# Fitting a minibinder to a MarR family regulator

A glutamate at the end of a helix is the most distinctive residue of this site, lying between a proline-containing loop and a largely hydrophobic patch. The target is a DNA-binding MarR family transcriptional regulator from Actinomycetes, and the binder is a helical protein of 93 residues. All structures and binding effects here are computed, so however believable, they remain predictions.

Target sequence: MQRAPERLSSGEIAVWRKFLRAHATVVRQLEADLLGAHSLPLASYDVLVQLVEAPEHKLRMTELADAVLLSRSGLTRLVDRLEREGLVTREACVSDARGLFAVLTQAGYDRLRSATGTHLRGVSELVVSKLDPEDLAALDRAMDKLLS

Starting binder: GERERRIDAMLARRRKHADRFIAFVEEAVRNATPDSREDLQFLQFKAVSMRDAYRREAKKAAEKLGSRRAERVLLRLAQRLEDYAELLLDVLN

At the start, the binder's first helix meets the loop at target Ala54 and Pro55, while its second runs past target Glu53 and over the patch. Every swap is in the binder, and each round is compared with the current lead, initially this starting design.

## Round 1: positions 13 and 17

Together, p.Arg13Glu and p.His17Lys are predicted to diminish binding sharply. Binder Arg13 only grazes target Pro55, but His17 rests against target Ala54 and Pro55 and hydrogen-bonds to the backbone of Glu53 and Ala54. The variant has no reliable pose. A flexible lysine may copy the ring's fit poorly, though the charge reversal at 13 could also contribute.

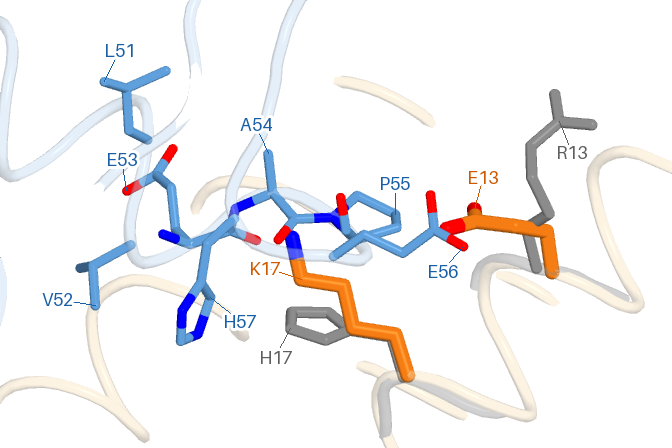
The p.His17Lys and p.Arg13Glu swaps, overlaid on the earlier pose near target Glu53 to Glu56, with old side chains gray, new ones orange and target residues blue. Only one of the repeated predictions is pictured each time, with dashes for its possible hydrogen bonds; only those that persist from model to model count as bonds in the text.

## Round 2: positions 39 and 45

Combining p.Asp39Glu with p.Phe45Asp gives a large predicted loss. In the lead, binder Asp39 forms a salt bridge with target Arg113, and Phe45 covers target Val49, Thr116 and Leu120. The variant cannot be placed confidently. Glutamate preserves the charge at 39, so an acid on that greasy surface is the likelier problem.

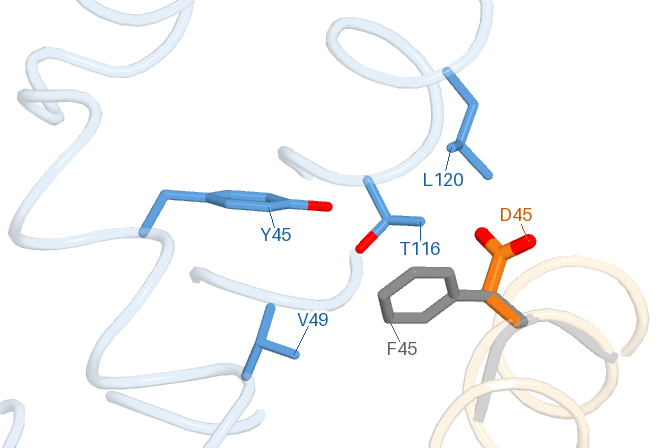
The p.Phe45Asp swap overlaid on the earlier pose, beside target Tyr45, Val49, Thr116 and Leu120.

## Round 3: positions 42 and 49

The swaps p.Phe42Tyr and p.Ser49Asn are expected to hurt badly. Binder Phe42 nestles among target Tyr109, Leu112, Arg113 and Thr116, while Ser49 hydrogen-bonds to target Glu53. No dependable pose emerges. Both replacements are larger, so crowding at either spot is plausible.

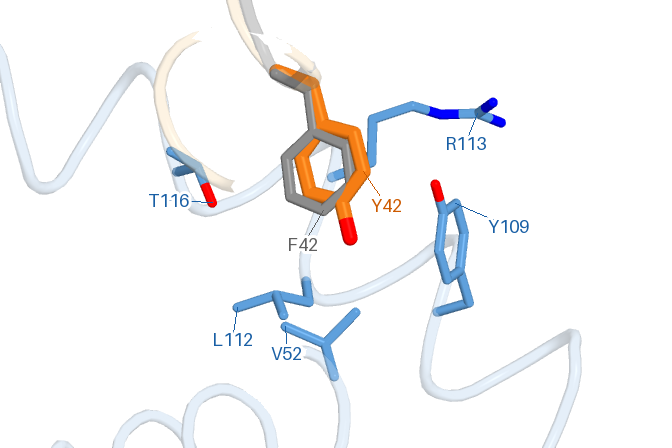
The p.Phe42Tyr swap overlaid on the earlier pose, among target Tyr109, Leu112, Arg113 and Thr116.

## Round 4: positions 39 and 42

With p.Asp39Glu and p.Phe42Pro, the binder is predicted to bind far more weakly, and its placement becomes uncertain. Proline removes the aromatic ring and tends to disrupt helices, making it a stronger suspect than the lengthened acid at 39.

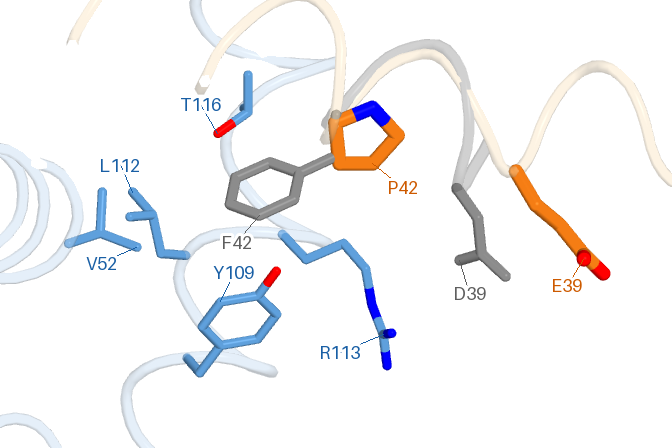
The p.Phe42Pro and p.Asp39Glu swaps overlaid on the earlier pose, near target Tyr109, Leu112, Arg113 and Thr116.

## Round 5: position 56

On its own, p.Arg56Gln is predicted to be strongly deleterious. Binder Arg56 forms a salt bridge with target Glu53, whereas the shorter, neutral glutamine makes no lasting contact. This suggests that the charge pair is a major anchor.

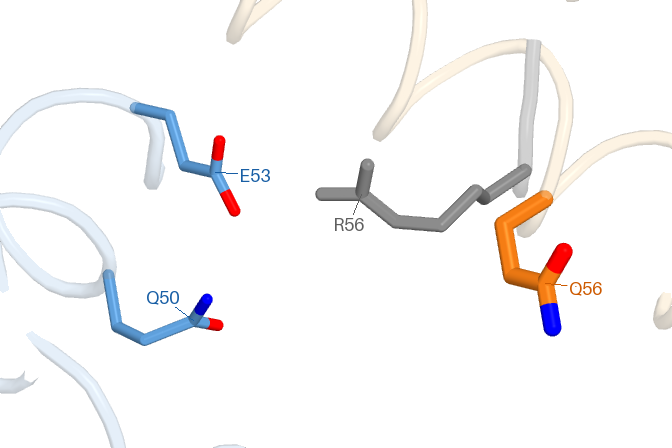
The p.Arg56Gln swap beside target Gln50 and Glu53.

## Round 6: position 50

The single swap p.Met50Asn brings a steep predicted loss. Binder Met50 lies against target Glu53, and with asparagine no convincing pose is found. Even a glutamate has a nonpolar stem, which a long methionine probably covers better than a short amide can.

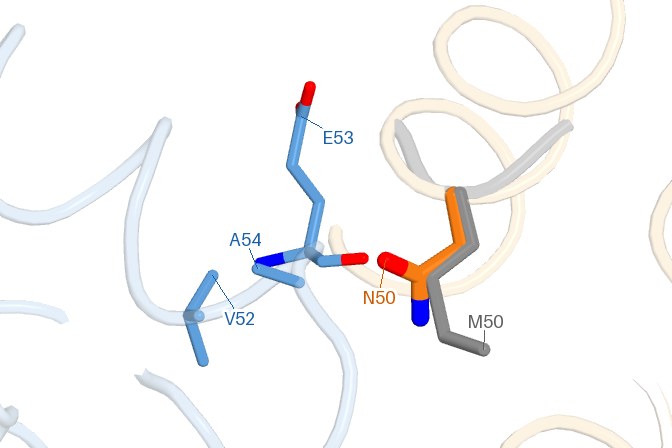
The p.Met50Asn swap overlaid on the earlier pose, beside target Val52, Glu53 and Ala54.

## Round 7: position 14

Here p.Arg14Tyr is predicted to boost binding. Both side chains touch target Pro55, so the partner is unchanged, but an aromatic face may suit the proline ring better than a mobile arginine does. This variant becomes the current lead.

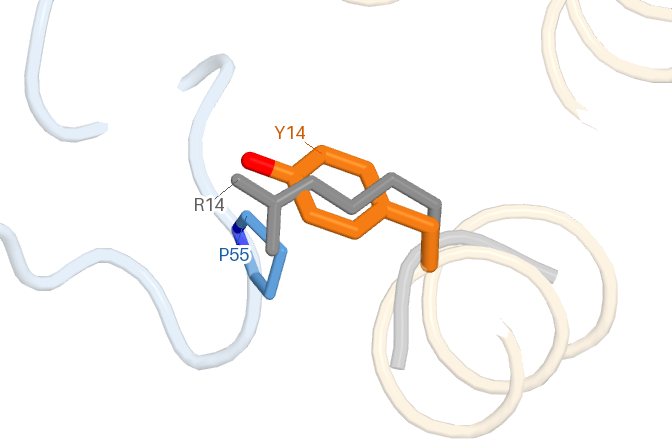
The p.Arg14Tyr swap beside target Pro55.

## Round 8: positions 42 and 46

Pairing p.Phe42Gln with p.Lys46Glu is expected to hurt severely. Besides replacing the ring at 42 with a polar group, it reverses the charge of binder Lys46, which leans on target Val52 and hydrogen-bonds to His57. With no trustworthy pose, the two effects cannot be separated.

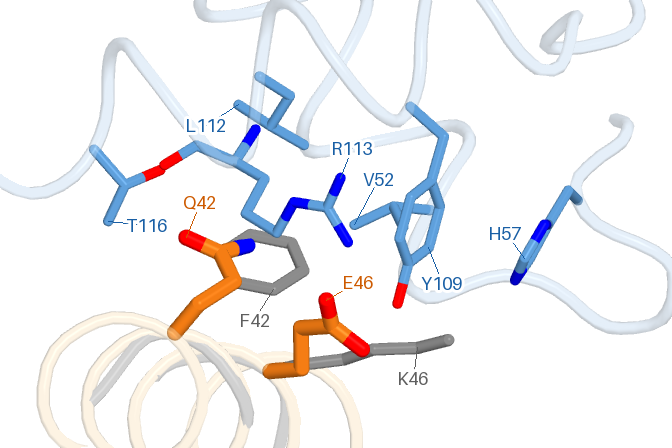
The p.Lys46Glu and p.Phe42Gln swaps overlaid on the earlier pose, near target Val52, His57, Tyr109 and Arg113.

## Round 9: positions 14 and 46

The combination of p.Tyr14Phe and p.Lys46Glu is predicted to bind more weakly. Binder Phe14 still meets target Pro55. Glu46 keeps target Val52 but trades the His57 hydrogen bond for packing and a hydrogen bond with Tyr109. Elsewhere, target Glu53 loses its backbone bond to binder His17 and its contact with Met50, so the new bond may come at the expense of the wider fit.

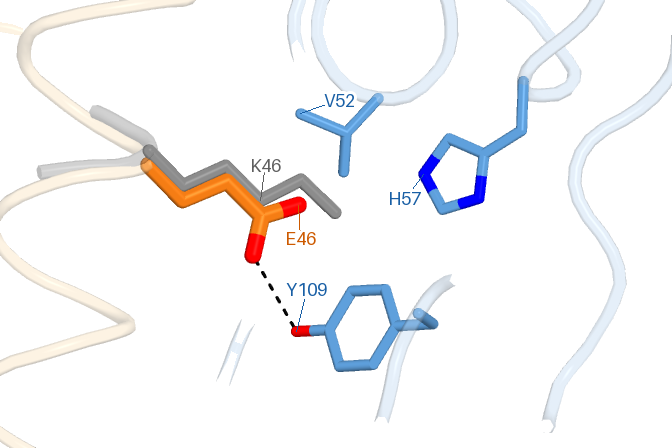
The p.Lys46Glu swap near target Val52, His57 and Tyr109.

## Round 10: position 26

The swap p.Glu26Asp is predicted to be neutral. Neither acid makes steady contact with the target, and the charge is conserved. The lead keeps Glu26.

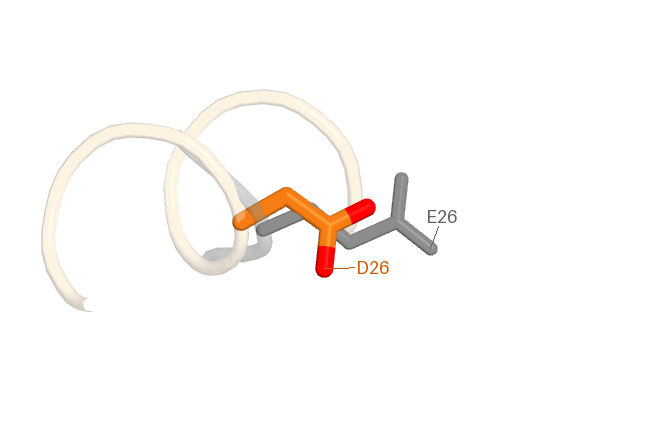
The p.Glu26Asp swap, with no target residue near enough to draw.

## Round 11: positions 46 and 57

Making p.Lys46Val and p.Glu57Gln together yields a predicted gain. Binder Val46 stays against target Val52 and gives up the bond to His57, while binder His17 gains a hydrogen bond to the Val52 backbone. A compact hydrophobe may let the loop region settle closer. Binder position 57 has no steady contact before or after, but an indirect contribution remains possible. Both swaps join Tyr14 in the current lead.

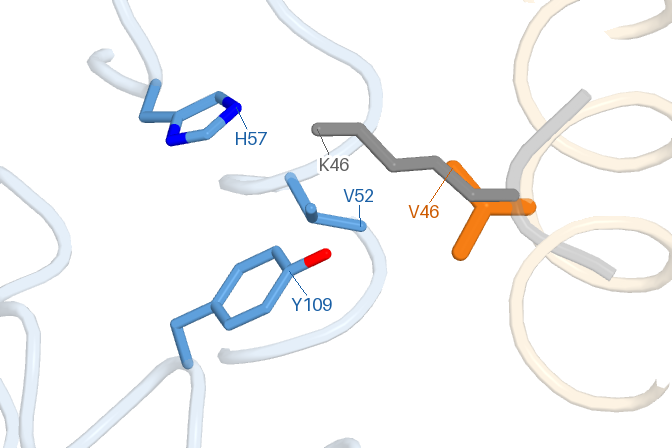
The p.Lys46Val swap near target Val52, His57 and Tyr109.

## Round 12: positions 45 and 49

Jointly, p.Phe45Arg and p.Ser49Thr are predicted to be highly deleterious, leaving no credible pose. Arginine brings charge to the surface formed by target Val49, Thr116 and Leu120, as aspartate does in round 2. Threonine retains a hydroxyl, but its methyl group could crowd target Glu53.

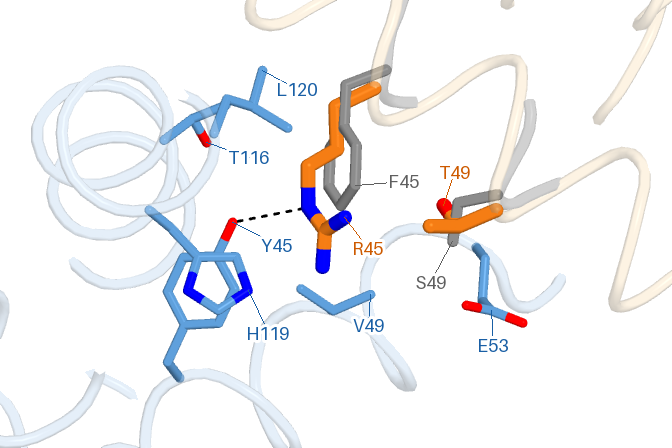
The p.Phe45Arg and p.Ser49Thr swaps near target Val49, Glu53, Thr116 and Leu120.

## Round 13: position 49

Alone, p.Ser49Tyr is predicted to diminish binding. Binder Ser49 both touches and hydrogen-bonds to target Glu53. Tyrosine touches target Val49 and Glu53 but forfeits that bond, and binder His17 loses its bond to the Val52 backbone. The extra bulk apparently fails to repay the lost polar contacts.

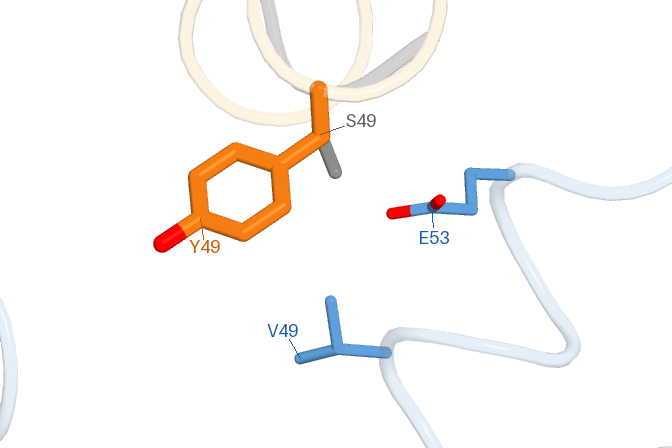
The p.Ser49Tyr swap beside target Val49 and Glu53.

## Round 14: positions 14 and 53

Taken together, p.Tyr14Phe and p.Ala53Arg are predicted to be about neutral. Binder Phe14 maintains the contact with target Pro55. Where binder Ala53 simply touches target Glu53, arginine adds a salt bridge to it, a hydrogen bond to Gln50, and packing against Ala54 and Leu59. However, binder Ser49 loses its bond to target Glu53, perhaps offsetting these additions. The lead is unchanged.

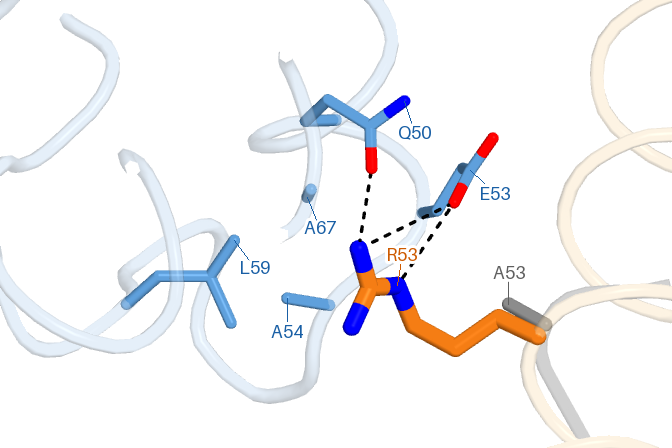
The p.Ala53Arg swap near target Gln50, Glu53, Ala54 and Leu59.

## Round 15: positions 42 and 46

The result of p.Phe42Ile plus p.Val46Ile is a predicted loss. Binder Ile42 retains target Arg113 and Thr116 but no longer reaches Tyr109 or Leu112. Ile46 only brushes target Val52 and Tyr109, and binder Phe45 slips off target Val49. Both replacements are hydrophobic, so shape seems to matter as well as greasiness.

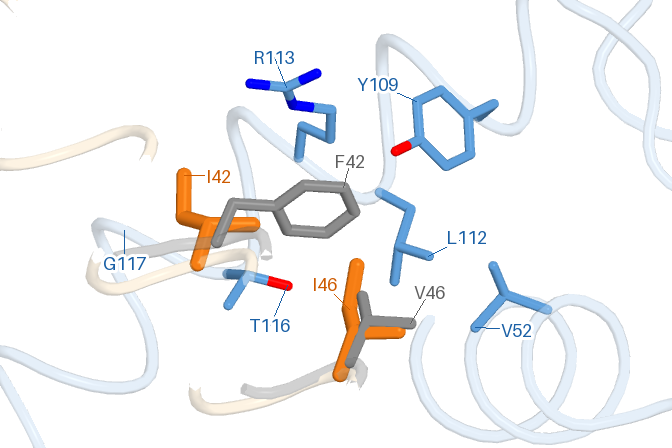
The p.Phe42Ile and p.Val46Ile swaps near target Val52, Tyr109, Leu112, Arg113 and Thr116.

## Round 16: positions 17 and 41

Introducing p.His17Gln with p.Gln41Gly is expected to hurt. Binder Gln17 keeps the bonds to the target's Glu53 and Ala54 backbone and the contact with Pro55, but loses the Val52 bond and the packing on Ala54. Binder position 41 has no steady contact either way, though glycine could loosen its helix.

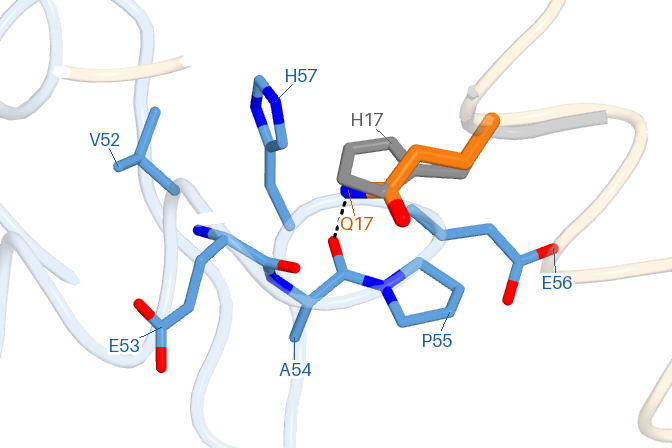
The p.His17Gln swap beside target Val52, Glu53, Ala54 and Pro55.

## Round 17: position 17

By itself, p.His17Gln is also predicted to bind more weakly. The same contacts with target Val52 and Ala54 disappear, so a loss does not require the glycine. An amide seems to reproduce only part of what the histidine ring provides.

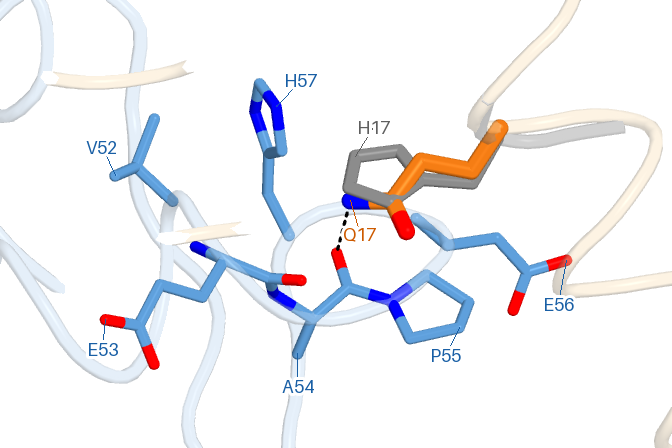
The p.His17Gln swap against the target stretch from Val52 to His57.

## What this target wants

The best design comes from round 11 and carries p.Arg14Tyr, p.Lys46Val and p.Glu57Gln. It is predicted to bind far more tightly than the start, with a confidently modelled interface.

Final binder: GERERRIDAMLARYRKHADRFIAFVEEAVRNATPDSREDLQFLQFVAVSMRDAYRRQAKKAAEKLGSRRAERVLLRLAQRLEDYAELLLDVLN

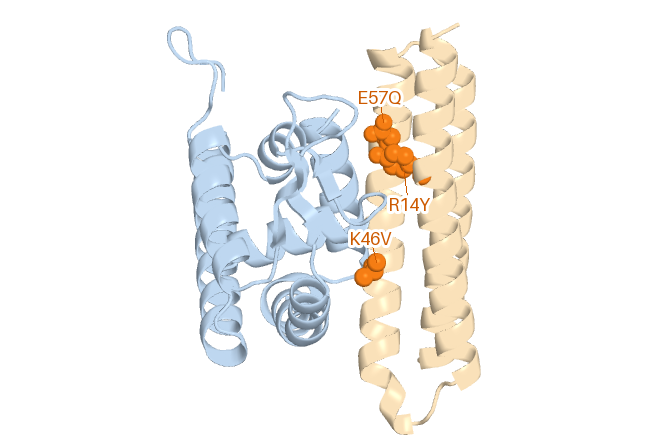
The final complex, with the target pale blue, the binder pale orange and side chains that differ from the start as orange spheres.

Around target Glu53, the predictions favor a positive charge at binder position 56, a small hydrogen-bonding serine at 49 and a long nonpolar methionine at 50. Alanine suffices at binder position 53.

At the loop, they favor binder His17 for backbone hydrogen bonds and an aromatic ring at 14 against target Pro55. Binder Arg13 also touches that proline and forms a salt bridge with target Glu56 in the final model.

On the hydrophobic patch, they favor binder Phe42 and Phe45, with a compact valine at 46 against target Val52, although the evidence for all three comes from paired swaps.

The predictions argue against charge at binder position 45, replacing the phenylalanine at 42, bulk at 49, and amides at 17, 50 or 56. They also discourage adding contacts that displace existing hydrogen bonds.